# Design review of a nanobody against ribonuclease P protein

The target was the ribonuclease P protein component from Candidatus Saccharibacteria.

Target sequence: MLAYKNRFHGHGSIRYVYANGRPVRGRLFTIKSTSNPRRHETRIAVVVSKKVAKGAVVRNRIRRRLYESFRERLDQLPANADIVCIVGSAEVATTSYEELTTALDQLLSEAGLYKSAKN

Starting nanobody, numbered sequentially along the chain: QVQLVETGGGLVQPGGSLRLSCTASGFPFKYYNMNWVRQAPGKGLEWLSRIWFLDDTKKYADSVKGRFTISRDNAKNTLYLQMNSLQPDDTAVYFCARDDRFFPDDSANLDSWGQGTQVTVSS

Predicted complex (target, then binder):
């Protein structure tokens, strides 16, 4: 799971990212992000609506799988990034972890959130 | 400044219907959950309904489920409560309230309230 320092602690800051972040859309989920030069830790929130998954157990499974994938990538993300991941499909609960992480990598790369690749 | 103004209350006979409106200003309405709460004479506050901002997921108290419908129009910054099959026990002041929670599974936190509108159900 994500450490406390990598989670949002106020709903106003999540709302800011959701309202102002540029969307990068994928089949399974959408990434919105903003940067804050004064911050030193990446923050991540995963949003799962009841329309995507009616049961709380399934929504919690989706969040857990995505937060673990983000945790594994923290070293590759900017320390000042505020990231909101909006889940678009219940398939996230059941797809292979490899497929999930490949989808996340693609969107994070498209969002320009990965550090530049070396030649 | 956050403002919430309820309208549409009044006197109605048992079995009747009313539609309440709540016009919001001073905050980005479309990014907040909204709730309806009522207070009957001499009673405490009773939560009635919540609409989640992201996908309009709705919740209702058992006392009004099937009779009341919450809805919103983000273009008009307006929250609605359609109340059908009204009974004398529905007599109360009805408040709309802004909910500052972001996630649908969080308990509501009602941080701003309107002044309320009186609904009286009497023959």
């Amino acid at each position: 799971m994500l450490a406390y320092k990598n989670r949002f602690h106020g709903h106003g800051s999540i709302r800011y990212v959701y309202a102002n972040g540029r969307p990068v859309r994928g089949r399974l989920f959408t990434i919105k992000s903003t940067s804050n030069p004064r911050r030193h830790e990446t923050r991540i929130a995963v949003v799962v609506s009841k329309k995507v998954a009616k049961g709380a157990v399934v929504r919690n499974r989706i969040r857990r799988r995505l937060y673990e994938s983000f945790r594994e990538r923290l070293d590759q993300l900017p320390a000042n990034a505020d990231i909101v991941c909006i889940v678009g499909s219940a398939e996230v609960a059941t797809t292979s972890y490899e497929e999930l992480t490949t989808a996340l990598d693609q969107l994070l790369s498209e969002a320009g959130l990965y550090k530049s690749a070396k030649n | 400044q956050v403002q919430l103004v309820e309208t549409g209350g009044g006197l109605v006979q048992p079995g009747g219907s009313l539609r309440l409106s709540c016009t919001a200003s001073g905050f980005p309405f479309k990014y907040y959950n909204m709730n309806w709460v009522r207070q009957a004479p001499g009673k405490g506050l009773e939560w009635l309904s919540r609409i989640w901002f992201l996908d309009d997921t709705k919740k209702y108290a058992d006392s009004v489920k099937g009779r009341f419908t919450i809805s919103r129009d983000n273009a008009k910054n307006t929250l609605y409560l359609q109340m059908n099959s009204l009974q004398p026990d529905d007599t109360a002041v009805y408040f709309c309230a802004r909910d500052d929670r972001f996630f649908p599974d969080d308990s509501a936190n009602l941080d701003s309230w309107g002044q309320g509108t009186q609904v009286t159900v009497s023959s």

All structures, and all judgments of whether binding rose, fell or held steady, were computed rather than measured.

## CDR3 and CDR2 around target His11 and Lys50

The first variant carried Arg101→Asn/Pro104→Asp in the binder's CDR3. Arg101 had hydrogen-bonded to and rested against target His11, while Pro104 had no lasting contact. The substitutions were predicted to enhance affinity. Asn101 kept both interactions, Asp104 met target Lys50, and binder Asp100 gained a salt bridge to target Arg15, although binder Asp105 lost one to target Arg59. A more negative loop plausibly suited this basic surface. The variant became the parent sequence.

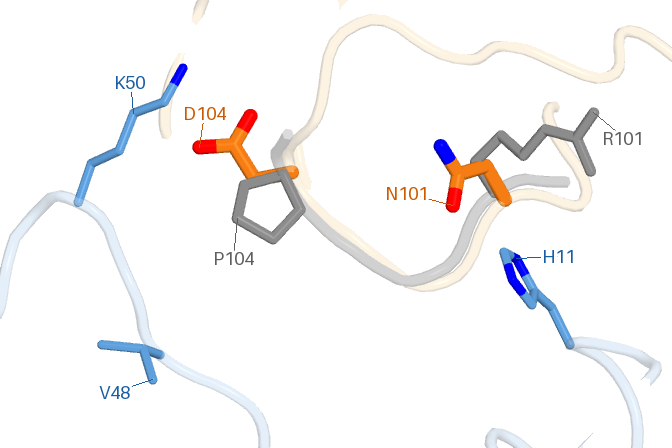
Arg101→Asn/Pro104→Asp, with old side chains in gray, new ones in orange, and target His11, Val48 and Lys50 in blue. Only one of the repeated predictions is pictured each time, with dashes for its possible hydrogen bonds; a bond that most other predictions lack is treated as absent in the text.

Phe53→Ser/Phe102→Trp changed two rings that lay against target Tyr18, with Phe102 also contacting target His11, Ile14, Arg15 and Val47. Modelled in complex, the variant seemed a much weaker binder. It could not be placed reliably, so either the lost ring at 53 or the bulkier one at 102 may have been responsible.

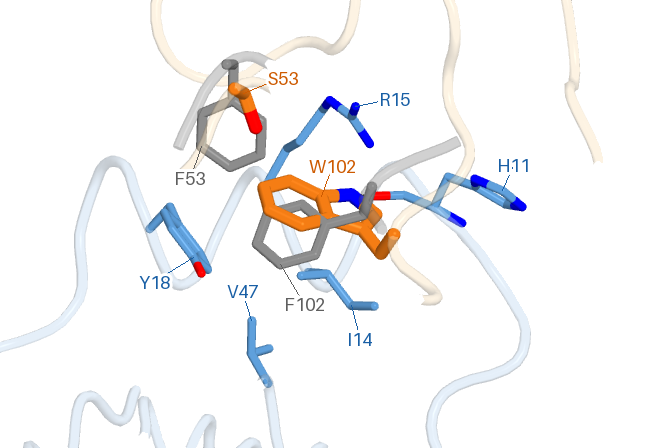
Phe53→Ser/Phe102→Trp beside target His11, Ile14, Arg15, Tyr18 and Val47.

In Thr57→Ser/Asn109→Arg, the threonine had grazed target Ser49, Lys50 and Lys51, and the asparagine had no regular partner. Predicted binding was better than that of the parent sequence. Ser57 remained peripheral, while Arg109 hydrogen-bonded to and lay against target His11, which binder Asn101 now held only by its hydrogen bond. Binder Leu54 also reached target Ile86. Arginine's reach may have helped, though neither substitution was tested alone. Both were carried forward.

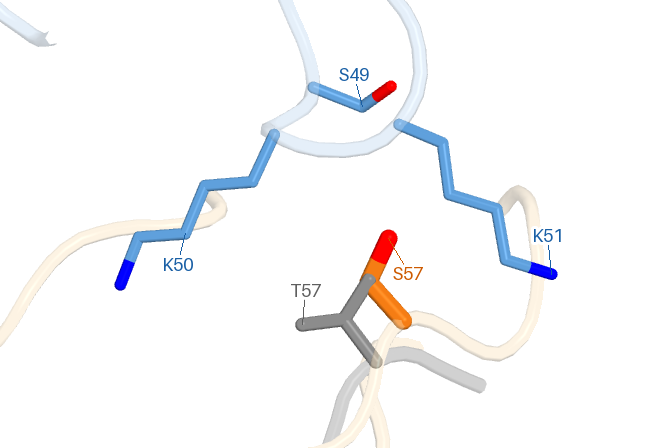
Thr57→Ser beside target Ser49, Lys50 and Lys51.

## CDR1 and the edges of the interface

Tyr31→Leu/Asp55→Gln altered a tyrosine lying against target Arg15, Tyr18 and Ala19, and an aspartate hydrogen-bonded to target Ser49 and Lys51. The modelled interaction kept about the strength of the parent sequence, which was retained. Leu31 lost Ala19 and Gln55 made only glancing contact, but new hydrogen bonds, from binder Tyr32 to Arg15 and binder Asp104 to Ser49, may have compensated.

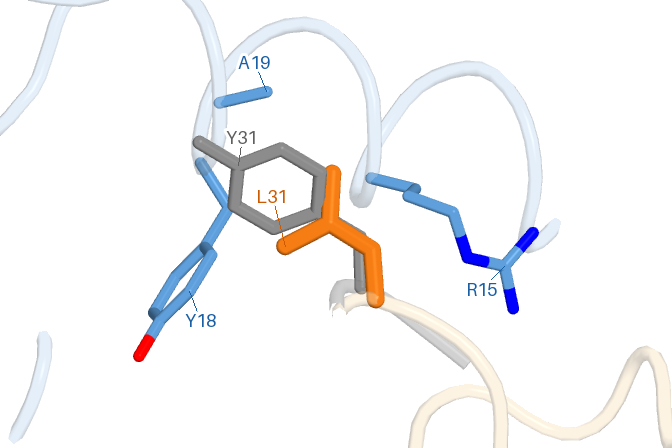
Tyr31→Leu beside target Arg15, Tyr18 and Ala19.

Pro28→Asn/Ser107→Pro/Ala108→Pro replaced three residues with no persistent target contact. The substitutions were predicted to reduce affinity sharply. The new residues made no such contact either, and small shifts elsewhere hardly explained the loss. Proline restricts the backbone, so removing one from CDR1 or adding two to CDR3 may have changed loop shape.

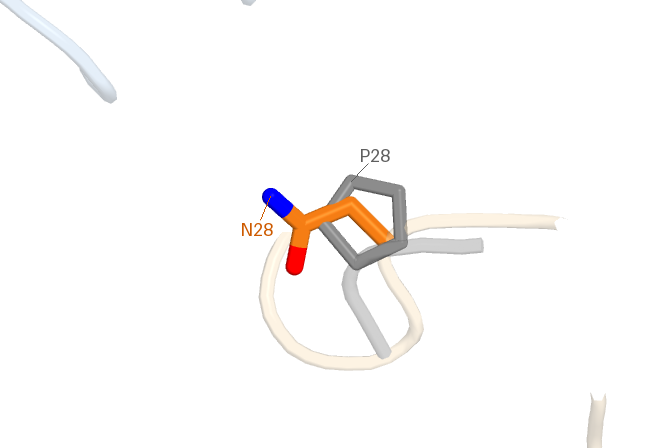
Pro28→Asn, with no target residue near enough to be drawn.

## CDR3 between the target helix and the Lys50 loop

Phe102→Gln/Asp104→Met changed the ring spanning the target helix and Val47, and the aspartate that touched target Ser49 and hydrogen-bonded to the backbone of target Lys50. In the model, this variant appeared to bind far more weakly. Gln102 hydrogen-bonded to the target backbone at Gly10, Ile14 and Arg15 but lost Tyr18 and Val47, while Met104 only brushed Val47. The new polar bonds apparently could not offset the combined loss of ring and carboxylate.

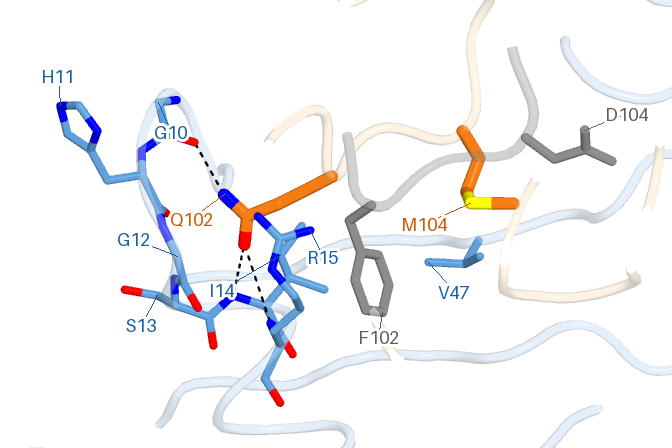
Phe102→Gln/Asp104→Met beside target Gly10 through Arg15 and Val47.

Asn101→Arg/Asp104→Pro restored two starting residues, replacing hydrogen-bond partners of target His11 and Lys50. Computed binding was far worse than for the parent sequence. No dependable complex emerged, but the result agreed with the first variant in favoring the Asn101 and Asp104 pair.

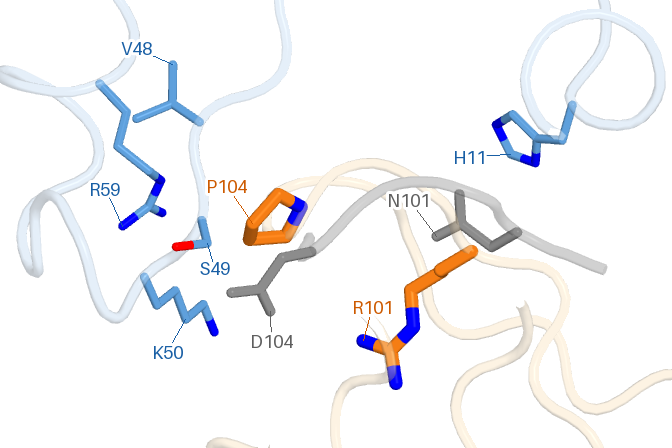
Asn101→Arg/Asp104→Pro beside target His11, Val48, Ser49, Lys50 and Arg59.

Asp56→Asn/Asp106→Thr neutralized one aspartate that skimmed target Lys51 and another that formed a salt bridge with target Lys50. The predicted interaction lost strength against the parent sequence. Asn56 still skimmed Lys51, Thr106 only grazed target His11, and binder Asp104 lost its hydrogen bond to Lys50. Removing two negative charges near these lysines was a plausible cause.

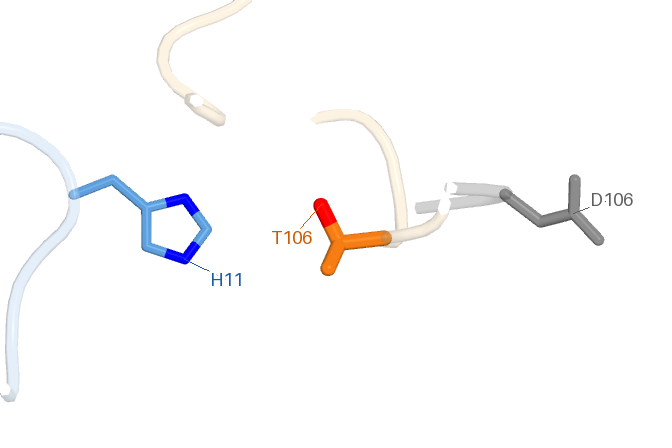
Asp106→Thr near target His11, with the old binder laid onto the new pose.

## The binder loops along target His11 to Ala19

Tyr32→His/Asn101→Glu replaced a ring resting on target Arg15 and an asparagine hydrogen-bonded to target His11. The substitutions were expected to reduce affinity greatly. Both contacts survived and Glu101 added packing with His11, so the local contacts did not explain the result. Added negative charge was evidently no guarantee of improvement.

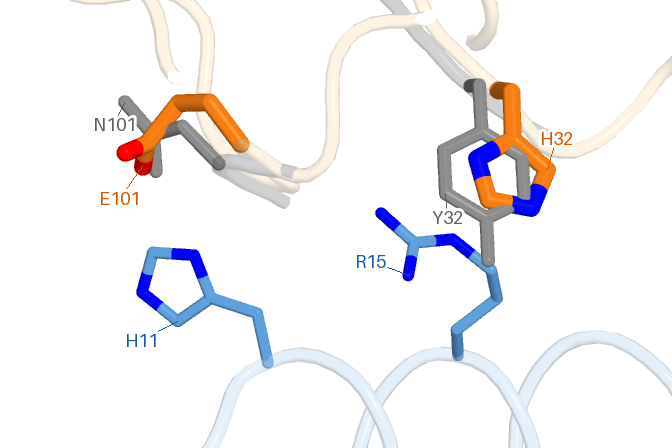
Tyr32→His/Asn101→Glu beside target His11 and Arg15.

Tyr32→Trp/Phe102→Tyr/Phe103→Tyr enlarged three aromatic residues. Tyr32 had touched target Arg15, and both phenylalanines had contacted target His11, Ile14 and Val47. The modelled variant was seemingly a much weaker binder. Its placement was uncertain, but hydroxyls may have been costly to bury against that largely nonpolar patch, or tryptophan may have crowded Arg15.

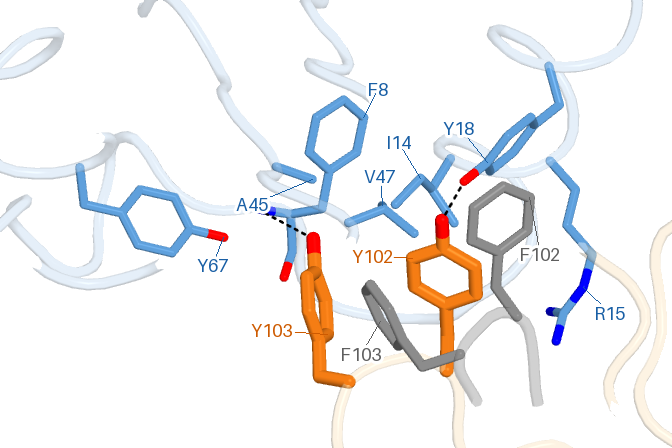
Phe102→Tyr/Phe103→Tyr among target residues including Ile14, Arg15, Tyr18 and Val47.

Asp56→Ala/Asp100→Asn/Asp104→Thr removed acids that had, respectively, brushed target Lys51, formed a salt bridge with target Arg15 and hydrogen-bonded to target Lys50. Predicted binding was judged far worse. Asn100 kept only its backbone hydrogen bond, Thr104 touched Lys50 without bonding, and binder Asp106 lost its salt bridge. Poorer charge pairing was the likely cause, even though binder Asp105 regained target Arg59.

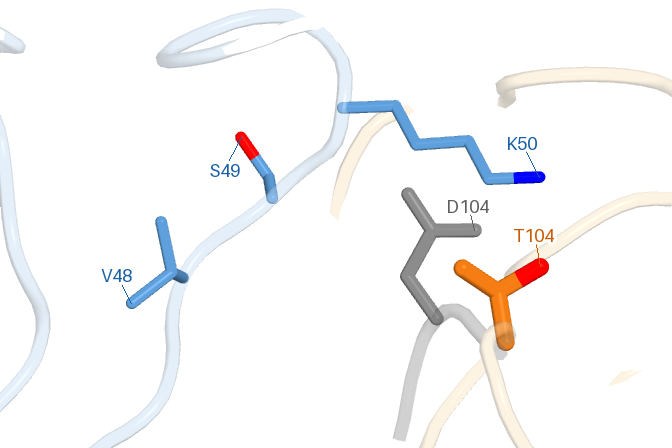
Asp104→Thr beside target Val48, Ser49 and Lys50.

In Tyr32→Asp/Asp99→Trp/Arg109→His, the tyrosine had leaned on target Arg15, the aspartate had scarcely reached it, and the arginine had bonded to target His11. The computed interaction lost much of its strength. Without a trustworthy complex, the effects of a lost ring, added bulk and a shorter side chain could not be separated.

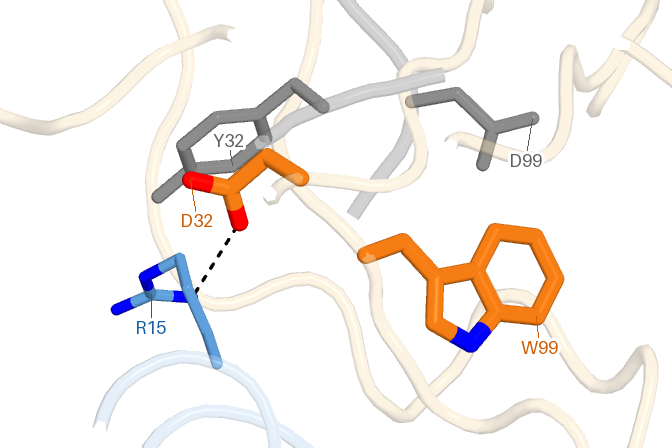
Tyr32→Asp/Asp99→Trp beside target Arg15.

## Charges around target Lys50 and Arg15

Asp104→Pro/Ala108→Pro/Arg109→Asp replaced the hydrogen-bond partners of target Lys50 and His11, along with an alanine that made no lasting contact. The substitutions were predicted to lower affinity substantially. None of the new residues engaged the target consistently, and binder Asp106 lost its salt bridge. Losing contacts at both sites probably mattered, and the prolines may also have distorted CDR3.

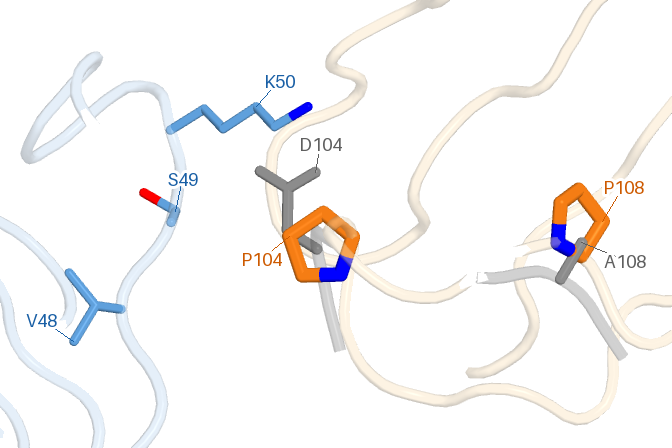
Asp104→Pro/Ala108→Pro beside target Val48, Ser49 and Lys50.

Of the residues changed in Lys58→Ala/Asp106→Gly/Ser107→Pro, only Asp106 had a steady contact, its salt bridge to target Lys50. Modelled with the target, the variant seemed little different as a binder and was not adopted. The bridge disappeared with no replacement, so it looked dispensable here, perhaps because removing Lys58 preserved net charge, unlike in Asp56→Asn/Asp106→Thr. Proline at 107 was also tolerated in this setting.

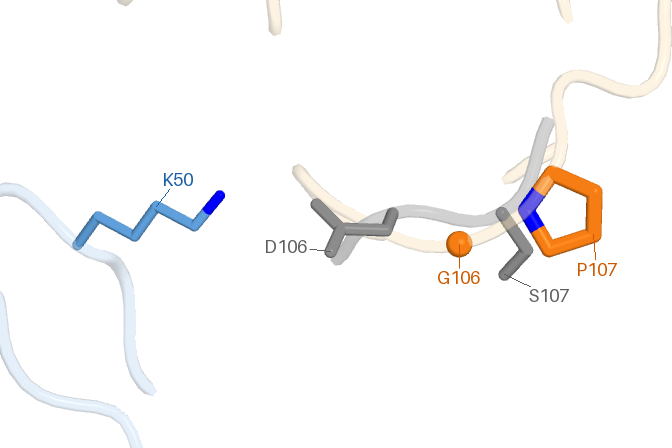
Asp106→Gly/Ser107→Pro beside target Lys50.

Arg50→Glu/Asp100→Gly changed a binder arginine close to the like-charged target Lys50, and the aspartate paired with target Arg15. Binding was computed to be far worse than for the parent sequence. No reliable arrangement was found. Any relief of repulsion may have been outweighed by the missing Asp100 carboxylate, a looser CDR3 or a structural role for Arg50.

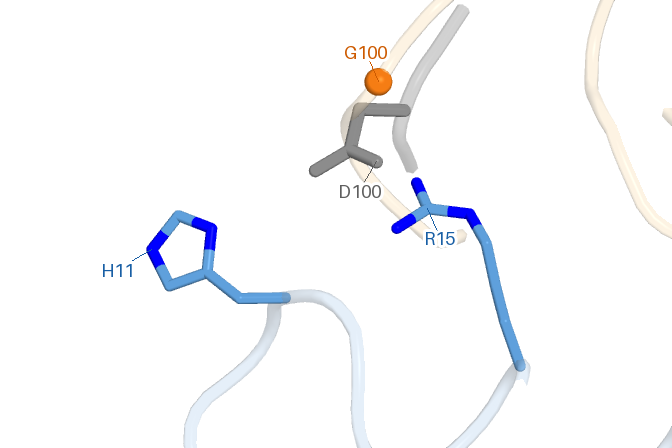
Asp100→Gly beside target His11 and Arg15.

## CDR1 and CDR2 against target Tyr18

Tyr31→Asp/Tyr32→Phe altered two rings on target Arg15, the first also covering target Tyr18 and Ala19. The modelled interaction weakened greatly against the parent sequence. Both new residues still met Arg15, but Asp31 lost Tyr18 and Ala19. Since leucine had kept Tyr18 and been tolerated, position 31 may need nonpolar bulk, although the missing hydroxyl at 32 could also have mattered.

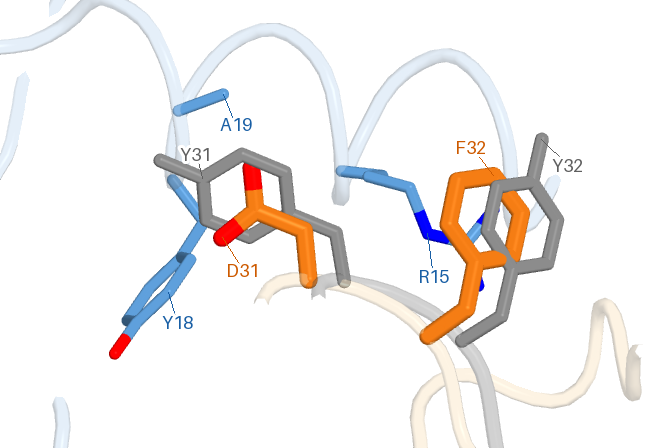
Tyr31→Asp/Tyr32→Phe beside target Arg15, Tyr18 and Ala19.

In Asn33→Ser/Leu54→Ile/Lys58→Ala, only the leucine had regular partners, target Tyr18 and Ile86. The substitutions were predicted to enhance affinity and were kept. Ile54 retained only Tyr18, Ser33 and Ala58 made no lasting contact, and binder Arg109 lost its hydrogen bond to target His11 while still touching it. The contacts did not explain the gain, which might have reflected less positive charge or better loop geometry.

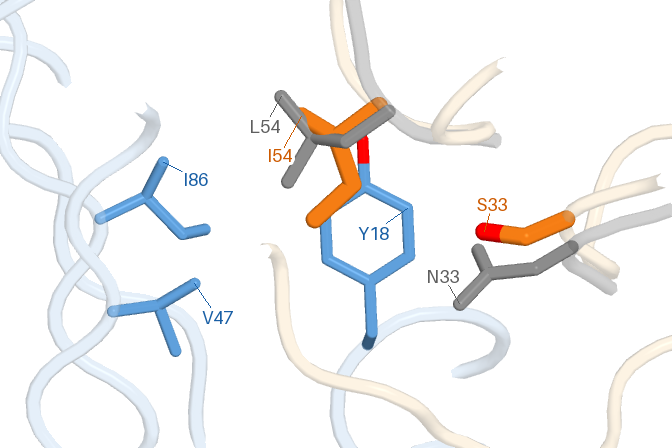
Asn33→Ser/Leu54→Ile with target Tyr18, Val47 and Ile86.

## The whole interface

That variant was the best overall, carrying Asn33→Ser/Leu54→Ile/Thr57→Ser/Lys58→Ala/Arg101→Asn/Pro104→Asp/Asn109→Arg. It was predicted to bind far better than the starting nanobody, and its interface was modelled with confidence.

Final sequence: QVQLVETGGGLVQPGGSLRLSCTASGFPFKYYSMNWVRQAPGKGLEWLSRIWFIDDSAKYADSVKGRFTISRDNAKNTLYLQMNSLQPDDTAVYFCARDDNFFDDDSARLDSWGQGTQVTVSS

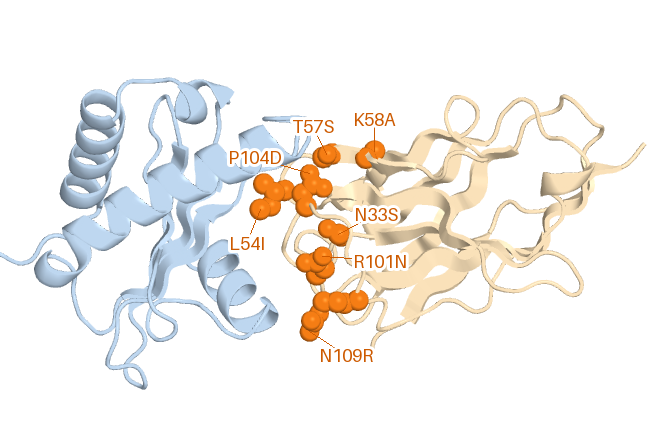
The final complex, with the target pale blue, the binder pale orange and side chains that differ from the start as orange spheres.

The predictions favored a nonpolar core over target Ile14, Tyr18 and Val47, formed by binder Phe102, Phe103, Trp52, Phe53 and an aliphatic residue at 54. Beside it, they favored binder Tyr32 against target Arg15 and a large side chain at 31, either tyrosine or leucine.

Around that core, they favored well-placed acids, with binder Asp100 paired to target Arg15 and binder Asp104 at the backbone of target Lys50. Binder Asn101 and Arg109 were the preferred partners for target His11. Binder Asp55 and Asp106 made polar contacts, but each was replaced in one variant without a clear predicted cost.

Because substitutions always came in groups, these preferences remain inferences. On that footing, the predictions argued against more polar or larger residues at binder positions 102 and 103, replacing Tyr32, removing the acids at 100 and 104, a charged residue at 31 or 101, and proline at 104 or 108.